Sequence changes in a nanobody against an Asticcacaulis machinosus endonuclease domain-containing protein

The target was an endonuclease domain-containing protein from Asticcacaulis machinosus.

Target sequence: MTNDMRCAAKALRADMSLPEMLVWTRLKQRIIGRPVFRRQYPIGPYVADFYCSRARLVIEIDGMAHDIGDRPERDIIRDKWLRDKGLEVYRIQATDVLANPVEVVEGIIVVTLNRLKLFTP

Starting nanobody, numbered sequentially along the chain: QVQLVESGGGLVQAGASLRLSCAASGSSSGSIIVRAGWYRQAPGKQRELVAAIRIIRNSTNYADSVKGRFTISRDRAKNMVYLQMNSLKPEDTAVYYCNFYTATTTSPQRSWGQGTQVTVSS

All structures and outcomes were computational predictions, and none was confirmed by experiment.

The first mutant combined I32S in CDR1 with A103F in CDR3, and its modelled interface deteriorated sharply. In the starting design, which remained the parent, binder I32 lay against target V110 and N114, and binder A103 against target Y90. The mutant could not be placed reliably on the target. Lost hydrophobic contact at 32 or crowding at 103 could each have been responsible.

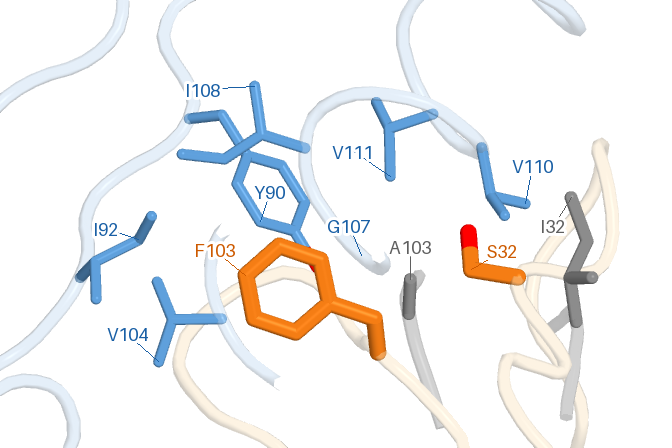
Binder changes I32S and A103F, with old side chains in gray, new ones in orange and target residues, including Y90, G107 and V110, in blue. Throughout, dashed lines are the polar contacts of just the one model drawn; the text follows the consensus of the predictions, so the two can differ.

I33L in CDR1 with T105E in CDR3 was expected to enhance affinity, and this mutant became the parent. Neither residue at 33 made steady contact with the target. Binder T105 had only grazed target E88, V89, Y90 and V111, and E105 brought a like charge near E88. Elsewhere, binder I56 gained packing against target E106 and binder T106 against target E88, while binder R57 was no longer close to the positive target R34. These indirect effects may have outweighed the repulsion, but neither change could be credited alone.

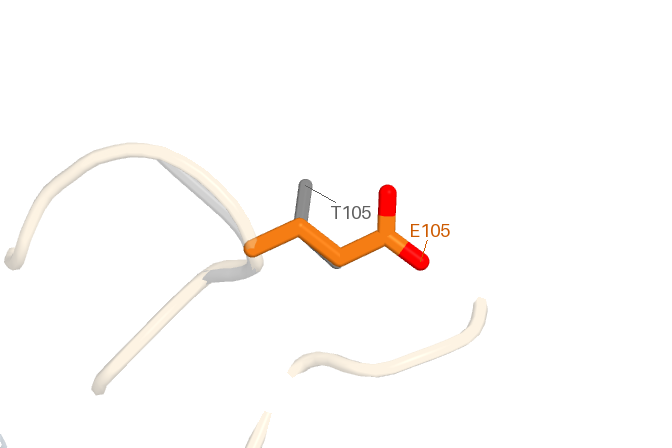
The T105E change, with no target residue near enough to be drawn.

With I56N in CDR2 and S107N in CDR3, the modelled interface deteriorated. Binder I56 had contacted target E106 and V110, whereas N56 kept only V110; position 107 remained at the margin of target Y90 and R91. Binder R54 gained packing against target E106, but binder R57 again approached target R34. That repulsion and the placement of a polar amide against valine were plausible costs.

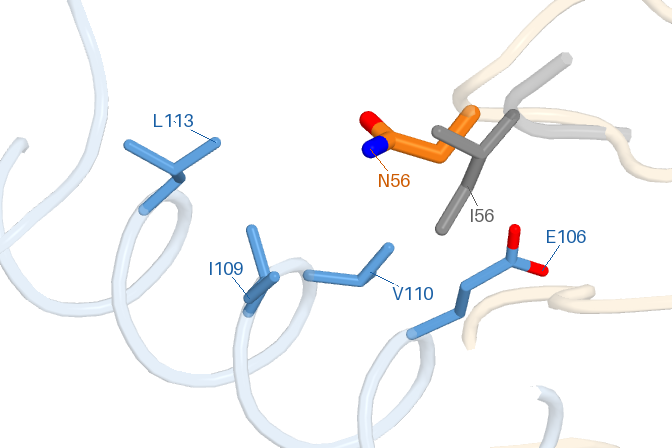
The I56N change beside target E106, I109, V110 and L113.

A103W alone was expected to reduce affinity greatly. In the parent, binder A103 sat against G107 of the target helix, and with tryptophan no dependable binding mode emerged. Glycine allows a close approach to a helix backbone, which probably left no room for an indole ring.

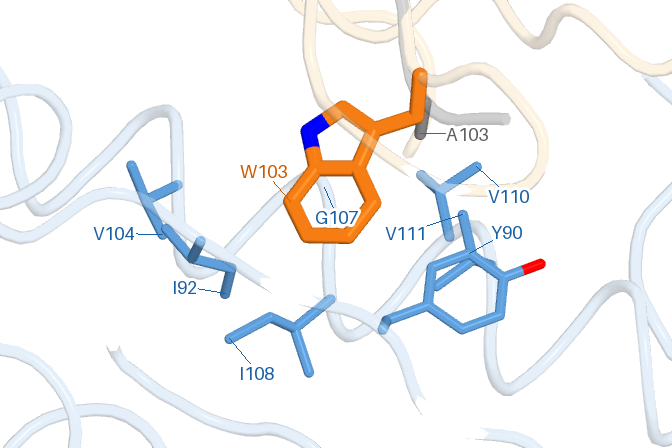
The A103W change among target Y90, I92, G107 and V111.

The CDR3 change Y101D caused a severe deterioration of the modelled interface. Binder Y101 had rested on target E103 and V104, and the mutant had no well-defined position on the target. Aspartate presumably both removed the aromatic packing surface and set a negative charge beside target E103.

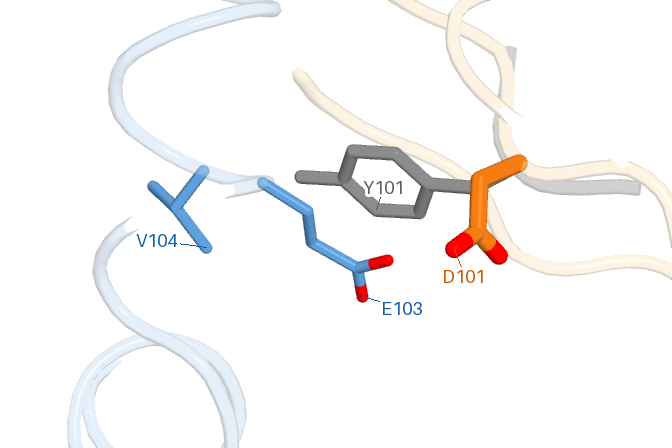
The Y101D mutant laid onto the parent's pose, with target E103 and V104.

R54K in CDR2 together with S107T was expected to reduce affinity substantially. Binder R54 had formed a salt bridge with target E106, while binder S107 only brushed target Y90 and R91. The mutant complex was too uncertain to assign contacts. Lysine retains the charge but may not have reproduced the reach and hydrogen bonding of arginine, although a contribution from S107T could not be excluded.

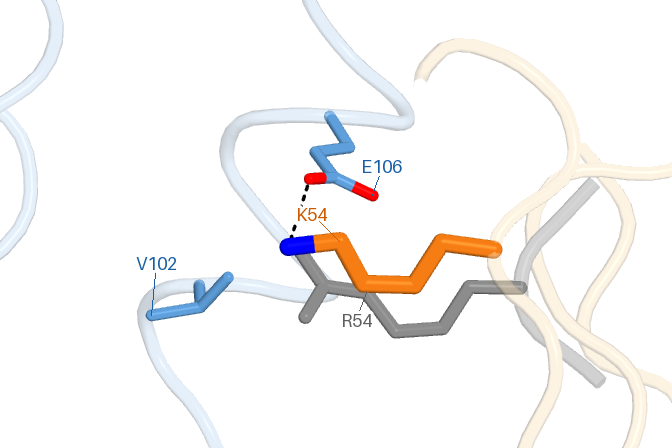
The R54K change with target V102 and E106.

S107Y left the predicted affinity essentially unchanged, and the parent was retained. Like serine, the tyrosine made only glancing contact with target Y90 and R91, although binder V34 gained packing against target V110. Position 107 appeared peripheral enough to accept a ring without benefiting from it.

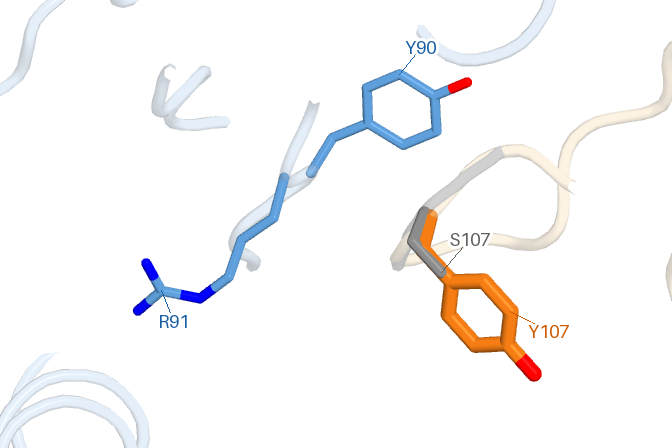
The S107Y change next to target Y90 and R91.

With E105P the modelled interface improved, and the change was carried forward. Binder E105 had been close to the similarly charged target E88, whereas proline lightly touched target E88, V89, Y90 and V111. Relief of repulsion was the simplest interpretation, and proline may also have stiffened CDR3.

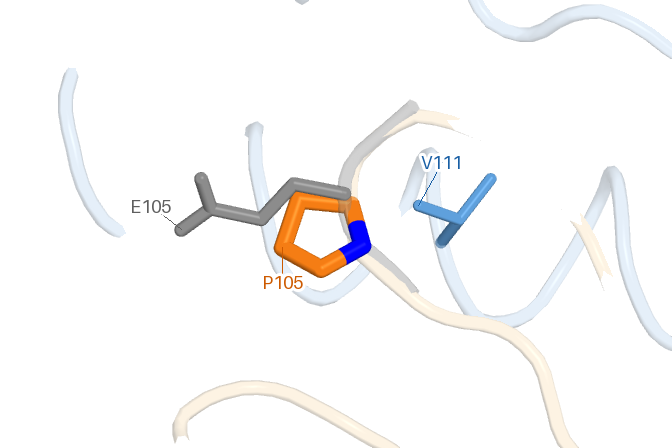
The E105P change near target V111.

V34H in CDR1 was expected to reduce affinity sharply relative to the new parent. Binder V34 had packed against target E106 and G107. Histidine kept both and reached target V110, but binder Y101 lost its contact with target V104. The larger, more polar ring probably fitted poorly against this closely approached part of the helix.

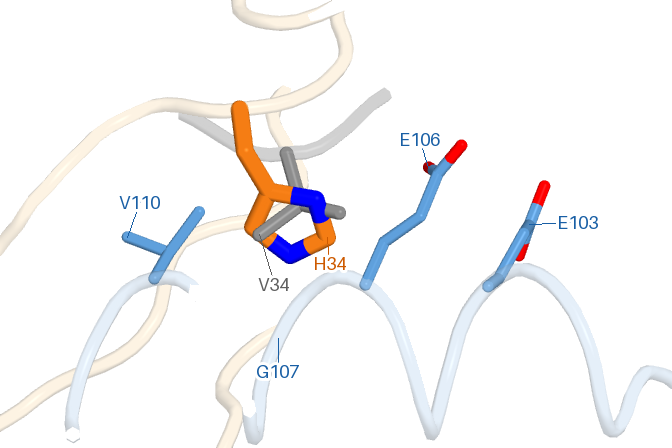
The V34H change against target E103, E106, G107 and V110.

The modelled interface deteriorated with the CDR1 charge reversal R35D. Binder R35 had both packed against target E103 and formed a salt bridge with it. Aspartate stayed in contact but replaced attraction with repulsion, the likely cause of the decline. Binder R57 also gained packing against target E106, and binder A103 lost its contact with target Y90.

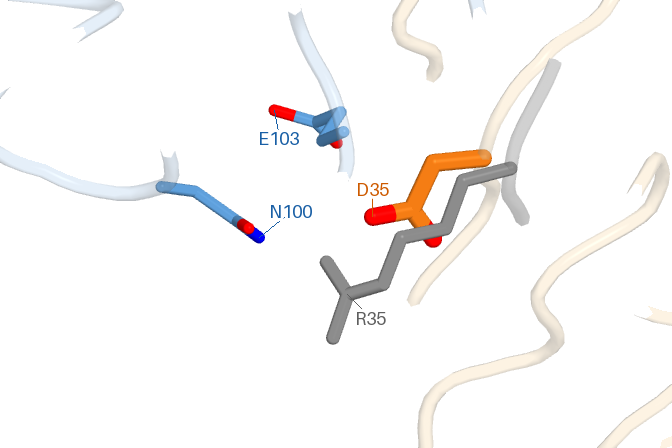
The R35D change with target N100 and E103.

The CDR2 pair I56L and N58G was expected to reduce affinity greatly. The nanobody shifted on the target: binder residue 56 left target E106 and V110 to pack against target V47 and form a backbone hydrogen bond with it. Binder position 58, previously without a steady partner, now skimmed target D75. Glycine may have loosened the loop, but the effects of the two changes were not separated.

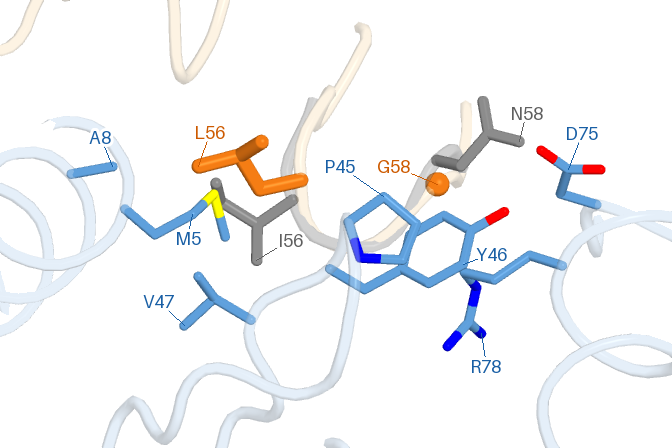
The I56L and N58G changes, with the parent laid onto the new pose near target Y46, V47 and D75.

P108F in CDR3 produced a large deterioration of the modelled interface. Binder P108 had lain on target Y90 and I92, and phenylalanine extended further to target G107, I108 and V111. Binder V34 and I56 gained contacts with target V110 and F119, respectively. However, binder A103 and T106 lost their packing against target Y90 and E88, and binder R57 came near target R34. The ring may have wedged CDR3 away from the target strand, at a cost that the added contacts did not offset.

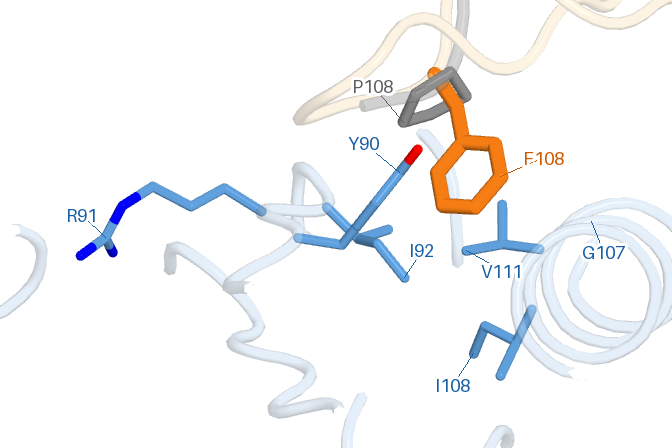
The P108F change among target Y90, I92, G107, I108 and V111.

A mutant carrying R54M and P105Y was expected to reduce affinity. Methionine packed against target E103 and E106 but could not preserve the salt bridge to E106, while binder Y105 made the same faint contacts as proline. Binder A103 and T106 also lost their packing against target Y90 and E88. Either the missing charge or a less constrained CDR3 could have accounted for the result.

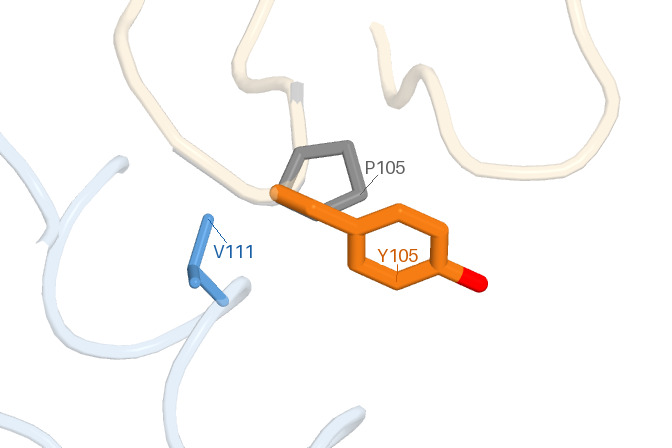
The P105Y change near target V111.

When I56L was combined with Y101N, the modelled interface deteriorated. Binder L56 retained target E106 and V110 and added I109, so leucine did not by itself force the shift seen earlier. Binder N101 hydrogen-bonded to target E103 but no longer reached target V104, and the salt bridge from binder R110 to target E103 disappeared. These losses suggested, without isolating it, that Y101N was the more costly change.

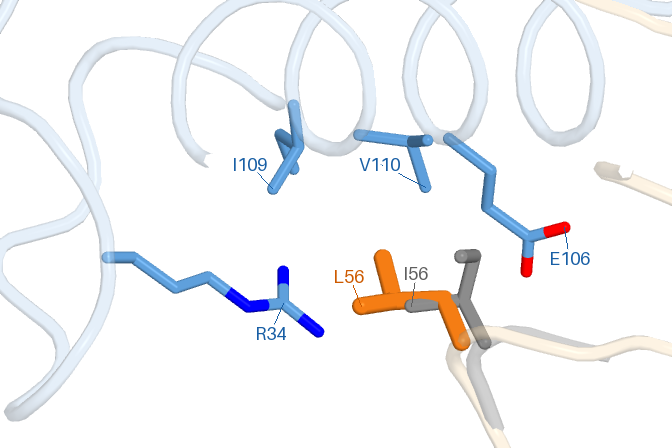
The I56L change beside target R34, E106, I109 and V110.

A103G was expected to reduce affinity severely. Binder A103 had contacted target Y90 and G107, and no credible complex was obtained with glycine. Taken with A103W, this suggested a snug space in which the alanine methyl group supplied useful packing, though added loop flexibility may also have mattered.

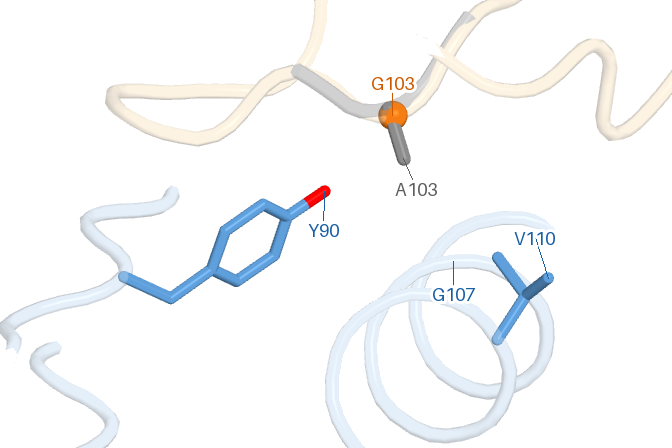
The A103G mutant laid onto the parent's pose, with target Y90, G107 and V110.

With S31T in CDR1 and R57G in CDR2, the modelled interface improved, and the mutant became the parent. Binder position 31 had no steady contact before or after, and G57 gave up only a marginal contact with target E106. Binder I32 and I55 both gained packing against target F119, as did binder V34 against target V110. Removing the long, charged arginine may have let the loops settle onto this hydrophobic surface, although S31T could also have contributed.

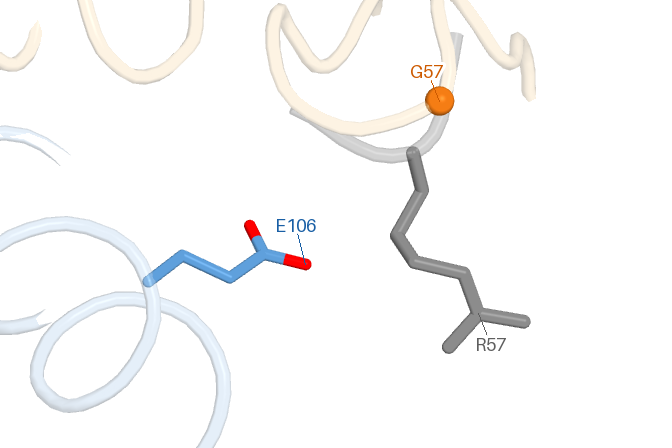
The R57G change with target E106.

I32S paired with Y101L was expected to reduce affinity greatly. Binder I32 had packed against target V110, N114 and F119, and binder Y101 against target E103. The mutant's placement was unreliable, possibly because shortening both side chains weakened two separate parts of the interface.

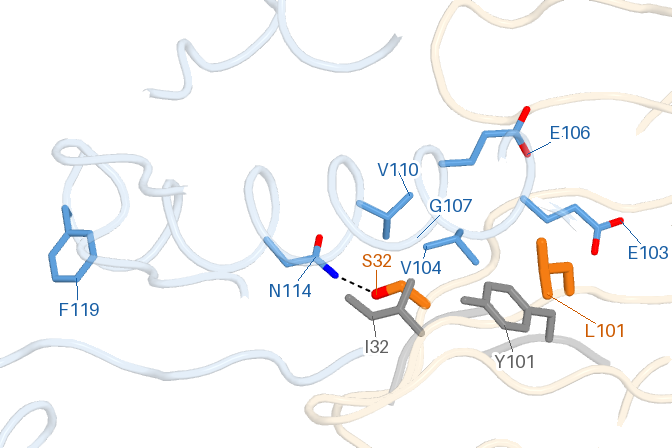
The I32S and Y101L changes with target E103, V104, V110, N114 and F119.

The best design overall carried S31T, I33L, R57G and T105P relative to the start. Its interface was predicted with confidence, and the changes together were expected to enhance affinity greatly.

Final sequence: QVQLVESGGGLVQAGASLRLSCAASGSSSGTILVRAGWYRQAPGKQRELVAAIRIIGNSTNYADSVKGRFTISRDRAKNMVYLQMNSLKPEDTAVYYCNFYTATPTSPQRSWGQGTQVTVSS

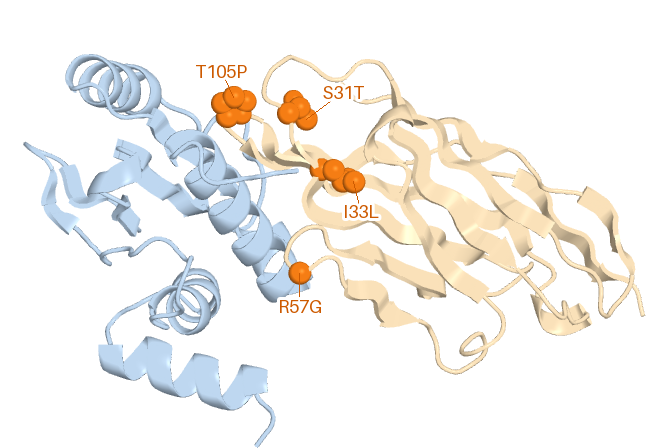
The whole final complex, with the target in pale blue, the binder in pale orange and side chains that differ from the start as orange spheres.

Overall, the predictions favored positive charge facing the acidic residues of the target helix, with binder R35 and R110 paired with target E103 and binder R54 with target E106. They also favored aliphatic side chains at binder positions 32, 34, 55 and 56, covering the surface around target G107, I109, V110 and F119, and tyrosine at binder position 101 against target E103. Along the target strand, the compact binder residues A103 and P108 lay on target Y90, while the backbone of binder T106 hydrogen-bonded to that of target R91. At the binder's periphery, proline was preferred to glutamate at 105, tyrosine was tolerated at 107, and arginine was dispensable at 57.

The predictions disfavored acidic residues facing target E103 or E88, bulky rings at binder positions 34, 103 and 108, and glycine at binder position 103. Replacing binder I32 or R54 also fared poorly, though this was tested only alongside other changes. Close fit and complementary charge appeared to matter more than the extra contacts offered by a larger side chain.